Nanobody design against a Ruegeria STAS domain-containing protein

Target, a STAS domain-containing protein from Ruegeria (possibly one domain of it): MEINVIQHDGYAQLVVTGRIDSSTAPQFEGALIGQLDGATTSTLVDMTAVDFVSSAGLRVFLMGAKKVKGTAAQMILCAMNDNIRNVFKMSGFDRILSIADSLEDGVGQVSS

Starting nanobody (VHH): EVQLVESGGGLVQAGGSLRLSCVASGITVRDALLAWYRQPPGNERDWVATIMDDVEIEADSVKGRFTVSRDNAKNTLYLQMNSLEPEDTATYYCWDNQYNIWGQGTLVTVSS

Folding the sequences together gives this model.
């Protein structure tokens, strides 16, 4: 799993590549929570190149949602393929996480 | 072998209460992402509630009336259903995210 952070004017884009599973979740948690902790700008999690998310990965996203709750900053997930979107739907996590269909839609939401 | 076995369904009058159980084997309920779904007669399965770690999420349609919980010592997932309405009539299933395993279901019928 690779993680690249792209700082934009007004938001950060986390580009995640590969699998978010029990072996990679600690690395992902460190990167995501580190970006969200104390953040005053929104974070866009770019899932374009993510091909697997386990329950360990879903737990990290839940931690992120809790971190931004009640703040002005947002955490928005975007560009999930159909398999990944179904994982979030089946767990009910799509009801508590902010998800955009595409990178462009996600950018629009964090820029507004 | 992973198994989920639901029980506790039955006939109940509107306004009544019922507690469903889902006994798990082959997985440890404490560490699992588990959910309740329901399938009304002639309809698709609908998500009802999810539990993972210390997070409990209920669908808006049942929020305030249904509570998901677990007993780690008995390796059992529960759904407490209060203020039941005829529209709650369905077969209720528990589901495990890790293995994508469903129980056989337990029928709940709410009479007016």
């Amino acid at each position: 799993m690779e993680i690249n952070v792209i700082q934009h004017d007004g938001y950060a884009q986390l580009v995640v590549t590969g699998r978010i599973d029990s072996s990679t979740a600690p690395q992902f948690e460190g990167a995501l929570i580190g970006q969200l902790d104390g953040a005053t700008t929104s974070t866009l999690v770019d899932m374009t190149a993510v091909d697997f998310v386990s329950s360990a990965g879903l737990r990290v996203f839940l931690m992120g949602a809790k971190k931004v709750k009640g703040t002005a900053a947002q955490m928005i997930l975007c560009a999930m393929n159909d398999n990944i979107r179904n994982v979030f739907k089946m767990s009910g996590f799509d009801r508590i996480l902010s998800i955009a269909d595409s990178l462009e839609d996600g950018v629009g939401q964090v820029s507004s | 072998e992973v198994q989920l076995v639901e029980s506790g369904g039955g006939l109940v009058q509107a306004g009544g209460s019922l507690r469903l159980s889902c006994v798990a084997s082959g997985i440890t309920v404490r560490d699992a992402l588990l959910a309740w779904y329901r399938q009304p007669p002639g309809n698709e399965r609908d998500w009802v509630a999810t539990i993972m770690d210390d997070v409990e999420i209920e669908a808006d349609s049942v929020k305030g009336r249904f509570t998901v919980s677990r007993d780690n010592a008995k390796n059992t997932l529960y759904l407490q259903m209060n203020s039941l309405e005829p529209e709650d009539t369905a077969t209720y299933y528990c589901w495990d995210n890790q293995y994508n395993i469903w129980g056989q279901g337990t029928l709940v019928t709410v009479s007016s």

The site was mostly helical and comprised two stretches of the target, around Ser55 to Lys66 and Met90 to Ile96. Numbering is sequential along each chain, with no antibody scheme. In the starting binder, CDR1 Leu33 lay against target Ser55, Leu58, Ser91 and Phe93. In CDR2, Thr50 hydrogen-bonded to the backbone of target Ser91, while Asp53 and Asp54 formed salt bridges with target Arg59 and Lys66, respectively. Framework Tyr37 and CDR3 Trp95 met target Met90, and framework Trp47 covered target Gly92 and Arg95.

All structures and effects on binding described here were computed, not measured. Each design was made from, and compared with, the best design so far, and replacements were carried forward only where stated.

1. Val55Phe, in CDR2, was predicted to leave binding about the same. Both side chains rested on target Leu62, while binder Met52 lost its contact with target Ser55. There seemed to be room for a ring, but it found no new partner.

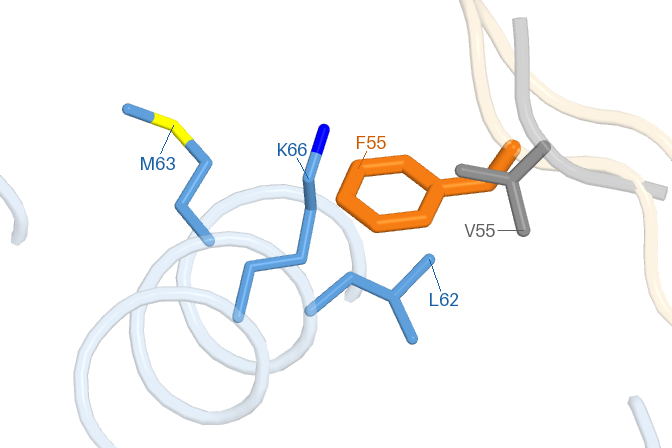
Val55Phe near target Leu62, Met63 and Lys66, with the old side chain gray, the new one orange and target residues blue. Here and below, any dashes link polar atoms that lie close in one sampled model; a bond that most other predictions lack is treated as absent in the text.

2. Leu33His, in CDR1, was predicted to impair binding. Leucine had bridged both stretches of the site, including target Leu58 and Phe93, whereas the histidine design could not be placed reliably. A polar ring probably suited this partly hydrophobic patch poorly.

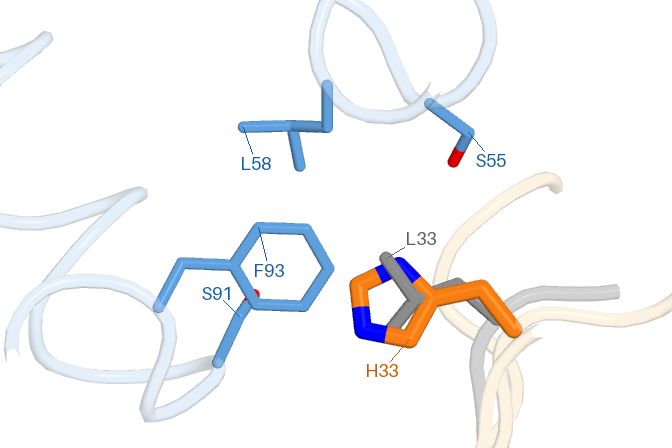
Leu33His with target Ser55, Leu58, Ser91 and Phe93.

3. Met52Leu+Val55Ile, both in CDR2, was predicted to be tolerated, with no clear gain. Leu52 kept methionine's contact with target Arg59 but not with Ser55, and Ile55 took over valine's place against target Leu62. Binder Trp102 also reached target Met90. These conservative replacements apparently offered equivalent packing.

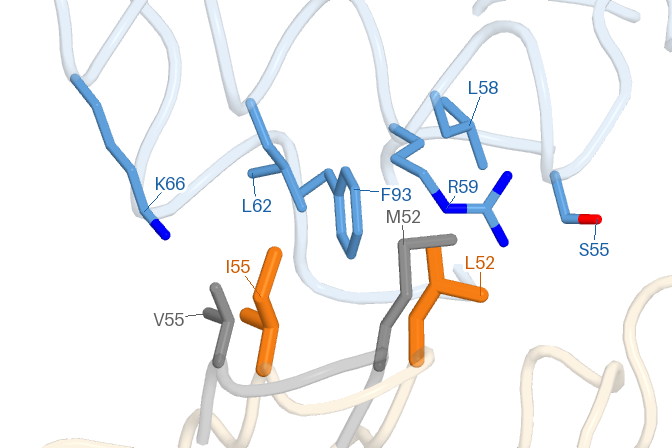
Met52Leu+Val55Ile with target Ser55, Leu58, Arg59, Leu62, Lys66 and Phe93.

4. Leu33Gln+Met52Ile, in CDR1 and CDR2, was expected to hurt. No dependable arrangement of the complex emerged, so the new contacts were unknown. Another polar residue in place of the leucine facing target Leu58 and Phe93 was a plausible cause, though the branched isoleucine could also have contributed.

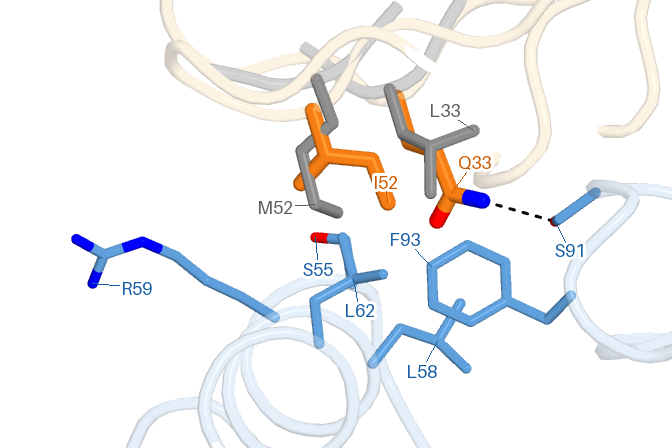
Leu33Gln+Met52Ile with target Ser55, Leu58, Arg59, Leu62, Ser91 and Phe93.

5. Trp95Tyr+Asn100Tyr, both in CDR3, made little difference to predicted binding. Tyr95 lay against target Met90 as tryptophan had, suggesting that a smaller ring could serve. Binder position 100 traded a glancing contact with target Met90 for an equally faint one with target Phe52, and binder Leu33 lost touch with target Ser91.

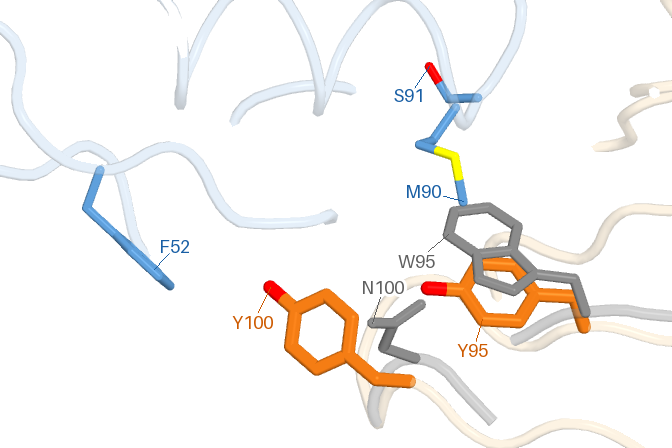
Trp95Tyr+Asn100Tyr with target Phe52, Met90 and Ser91.

6. Asp54Val+Trp95Arg, in CDR2 and CDR3, was expected neither to help nor to hurt. Valine gave up the salt bridge to target Lys66, while the new arginine still leaned on target Met90. Hydrogen bonds appeared from the binder's Asp31 backbone to target Ser55 and from binder Asn97 to target Ser91, which binder Trp47 now also touched. Either the salt bridge mattered little or these gains offset its loss.

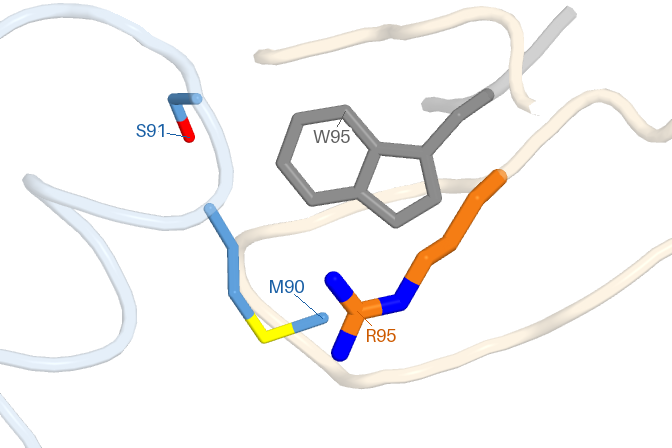
Trp95Arg with target Met90 and Ser91.

7. Gln98Asp, in CDR3, was predicted to boost binding greatly. Glutamine had made no lasting contact, but aspartate sat against target Ser55 and hydrogen-bonded to both its side chain and its backbone. Binder Met52 lost contact with that serine. A short carboxylate is well suited to accepting bonds from a hydroxyl and a backbone amide near the start of a helix, which probably explained the gain. This became the best design so far.

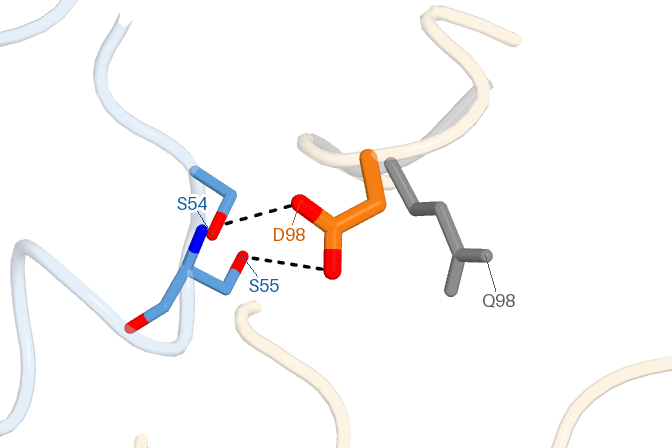
Gln98Asp with target Ser54 and Ser55.

8. Thr50Tyr+Asp53Met, both in CDR2, was predicted to destabilize the complex severely. The pair removed the threonine bonded to the backbone of target Ser91 and the aspartate paired with target Arg59, and the binder had no convincing placement. Either loss, or the bulk of tyrosine, could have been responsible.

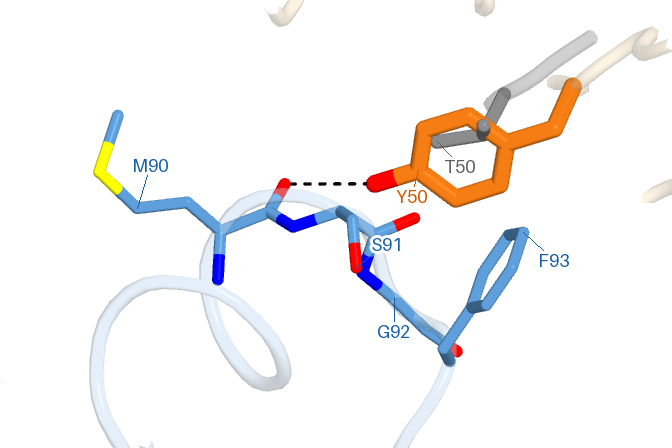
Thr50Tyr with target Met90, Ser91, Gly92 and Phe93.

9. Val55Phe+Asn97Leu, in CDR2 and CDR3, was predicted to improve binding. Phe55 maintained the contact with target Leu62. Leu97 exchanged asparagine's hydrogen bond to target Ser55 for packing against target Ser54 and Ser55, while binder Leu33 lost target Leu58. Since Val55Phe alone had been neutral, leucine was the likelier contributor, although it was not introduced separately. Both replacements were carried forward alongside Asp98.

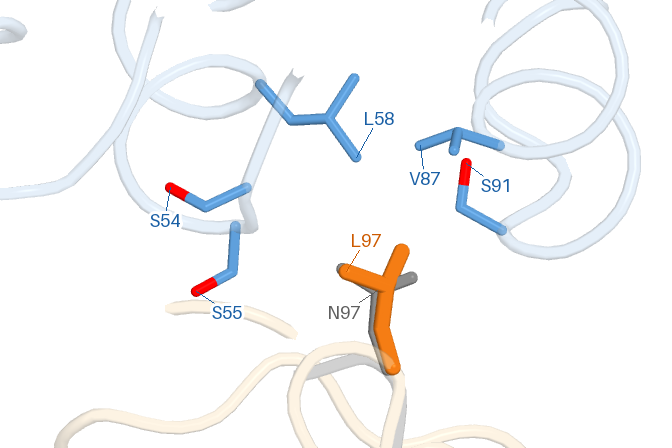
Asn97Leu with target Ser54, Ser55, Leu58, Val87 and Ser91.

10. Thr50Tyr, this time alone, was predicted to be highly damaging. Threonine had nestled against target Ser91 and bonded to its backbone, and with tyrosine the complex could not be modelled with confidence. This replacement was thus sufficient for a large loss, probably because the ring did not fit the space.

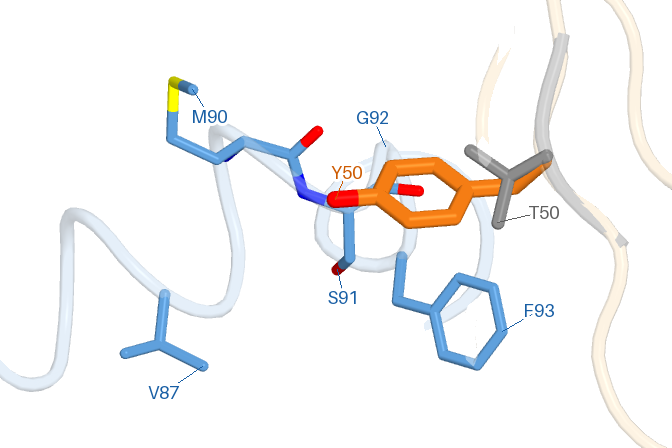
Thr50Tyr laid onto the earlier design's pose, with target Val87, Met90, Ser91, Gly92 and Phe93.

11. Leu97Lys, in CDR3, was predicted to diminish binding. Lysine hydrogen-bonded to the backbone of target Val53 and touched target Val87, in place of leucine's contacts with target Ser54 and Ser55. The new bond may not have repaid the cost of partly burying a charge.

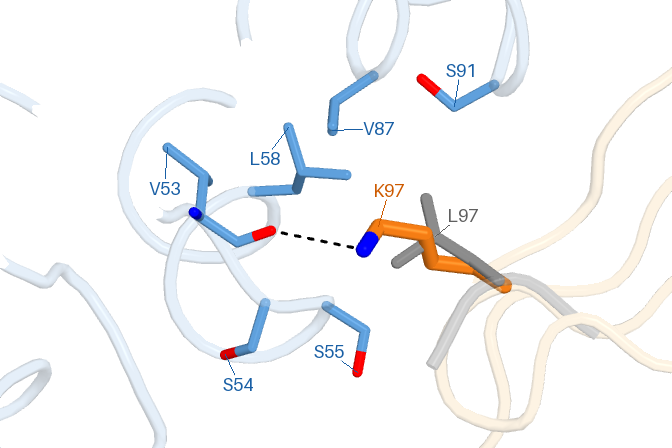
Leu97Lys with target Val53, Ser54, Ser55, Leu58, Val87 and Ser91.

12. Thr50Gln, in CDR2, was expected to hurt badly. Glutamine still touched target Ser91, but the hydrogen bond to its backbone was gone. Polarity alone seemed insufficient, as the longer side chain presumably could not put its donor where threonine's hydroxyl had been.

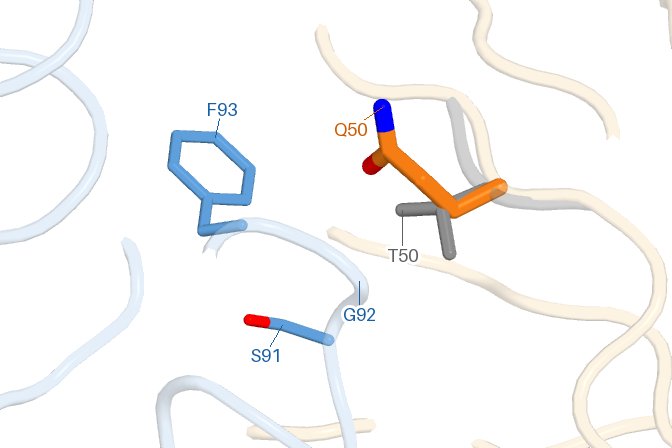
Thr50Gln with target Ser91, Gly92 and Phe93.

13. With Asp31Asn, in CDR1, predicted binding was essentially unchanged. Aspartate had only grazed target Ser55, and asparagine brushed target Ser55 and Arg59, while binder Phe55 gained a contact with target Lys66. The charge at this peripheral position appeared to matter little.

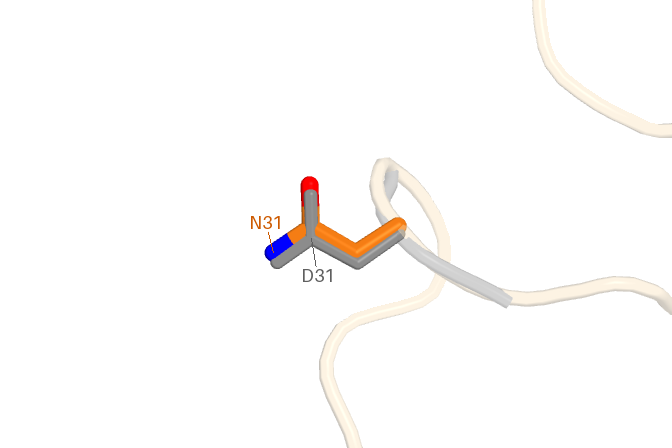
Asp31Asn, with no target residue close enough to be drawn.

14. Tyr99Phe, in CDR3, was predicted to be tolerated without benefit. Neither ring engaged the target consistently, so the deleted hydroxyl probably had no role at the interface, despite its place next to binder Asp98 in the sequence.

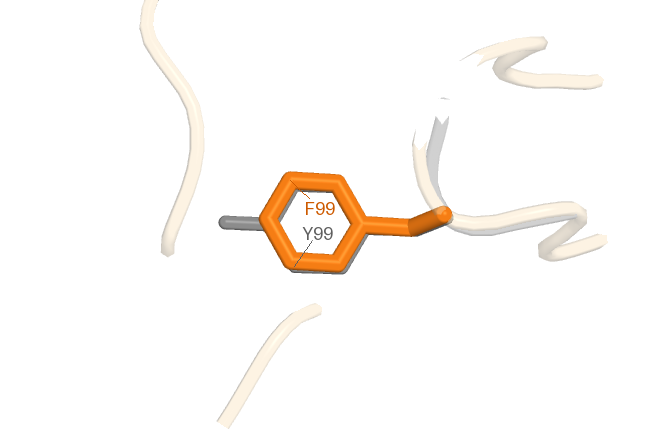
Tyr99Phe, with no target residue near enough to be shown.

15. Leu97Asp, in CDR3, was predicted to impair binding sharply. The leucine lying against target Ser54 and Ser55 was lost, and no trustworthy bound arrangement was found. Taken with the lysine result, this suggested that the surface here disfavored a charge of either sign, even though aspartate suited the very next binder position.

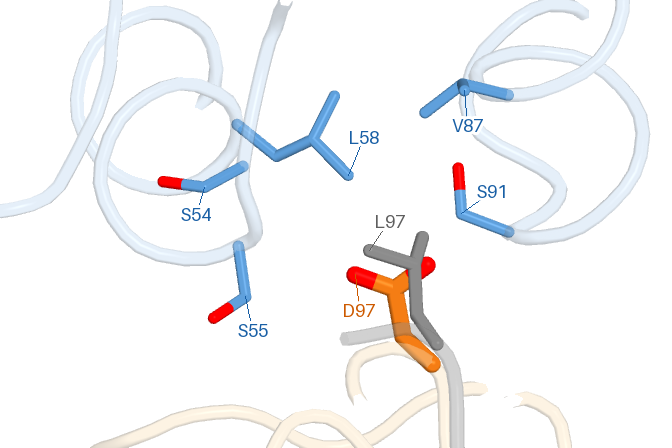
Leu97Asp with target Ser54, Ser55, Leu58, Val87 and Ser91.

16. Phe55Asn+Trp95Thr, in CDR2 and CDR3, was predicted to destabilize the complex greatly. Asn55 stayed against target Leu62 and added a hydrogen bond to target Lys66, but Thr95 no longer reached target Met90. Binder Leu97 shifted from target Ser54 and Ser55 to Met90 and Ser91, and binder Leu33 from target Ser91 to Ser55. A gap left by tryptophan may have disturbed the packing, though the effects of the two replacements could not be separated.

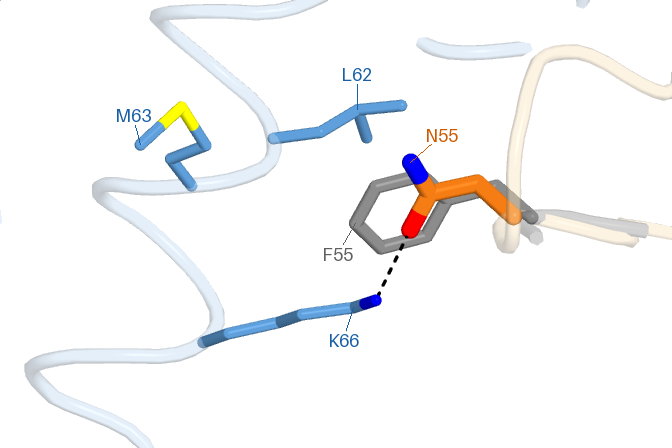
Phe55Asn with target Leu62, Met63 and Lys66.

17. Thr50Val, in CDR2, was predicted to diminish binding. Valine, similar in shape to threonine but without a hydroxyl, lost the backbone hydrogen bond and only skimmed target Ser91. Elsewhere, binder Phe55 gained target Phe93 and binder Met52 lost target Leu58. The penalty was milder than with glutamine or tyrosine, suggesting that both the hydroxyl and small size mattered.

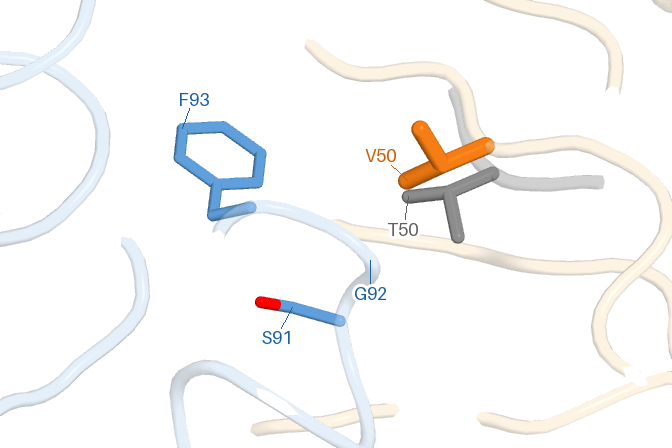
Thr50Val with target Ser91, Gly92 and Phe93.

18. Met52Leu, in CDR2, was predicted to be advantageous and was carried forward. Methionine by then touched target Ser55, Leu58, Arg59, Leu62 and Phe93, of which leucine retained Leu58, Arg59 and Phe93. Binder Phe55 gained target Phe93, and binder Leu97 exchanged target Ser54 for Val87. Leucine's own contacts did not explain the gain, but it may have let its neighbors settle onto hydrophobic surface. Its neutral showing alongside Val55Ile in design 3 suggested that the benefit depended on context.

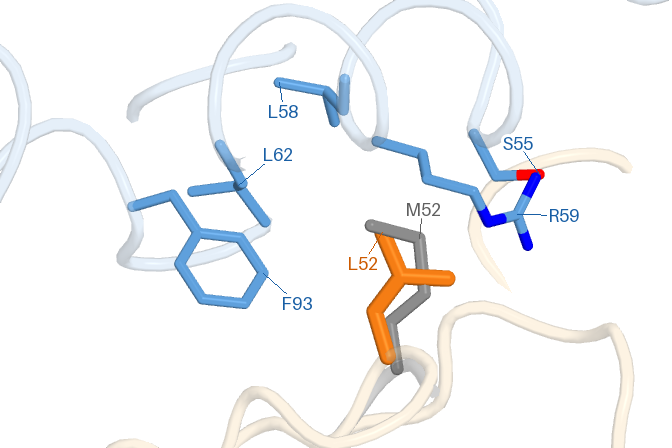
Met52Leu with target Ser55, Leu58, Arg59, Leu62 and Phe93.

The best design overall was design 18, carrying Met52Leu+Val55Phe+Asn97Leu+Gln98Asp. It was predicted to bind far better than the starting nanobody, and its interface was modelled with confidence.

Final sequence: EVQLVESGGGLVQAGGSLRLSCVASGITVRDALLAWYRQPPGNERDWVATILDDFEIEADSVKGRFTVSRDNAKNTLYLQMNSLEPEDTATYYCWDLDYNIWGQGTLVTVSS

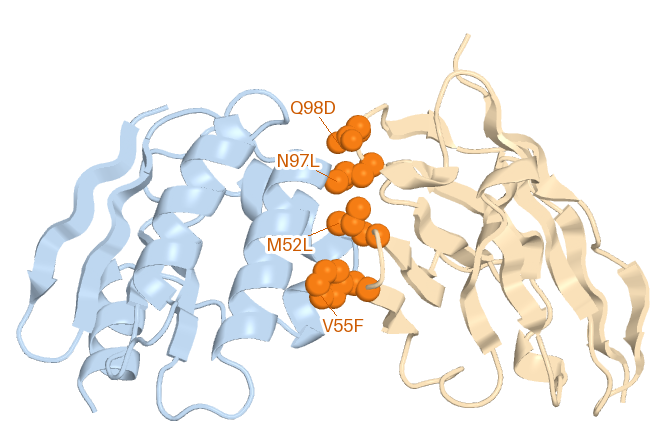
The whole final complex, with the target pale blue, the binder pale orange and side chains that differ from the start as orange spheres.

Against this target, the predictions favored short, precisely placed polar side chains amid hydrophobic packing. The clearest anchors were binder Asp98, bonded to the side chain and backbone of target Ser55, and binder Thr50, bonded to the backbone of target Ser91. Around them, binder Leu33 and Leu52 covered target Leu58 and Phe93, and binder Leu97 lay on target Ser55 and Val87. Binder position 55 accepted valine, isoleucine or phenylalanine against target Leu62, while binder position 95 seemed to need enough length to reach target Met90, as tryptophan, tyrosine and arginine had. The salt bridge from binder Asp53 to target Arg59 and the framework contacts of Tyr37 and Trp47 were also present in the final design, although their individual worth was not tested.

The predictions argued against enlarging binder Thr50 or removing its hydroxyl, placing a charge at 97, or making 33 polar. Less certainly, they also disfavored a short side chain at 95. Conservative changes at the peripheral positions 31 and 99 offered no predicted gain, and designs that added a hydrogen bond while giving up established packing were expected to bind less well.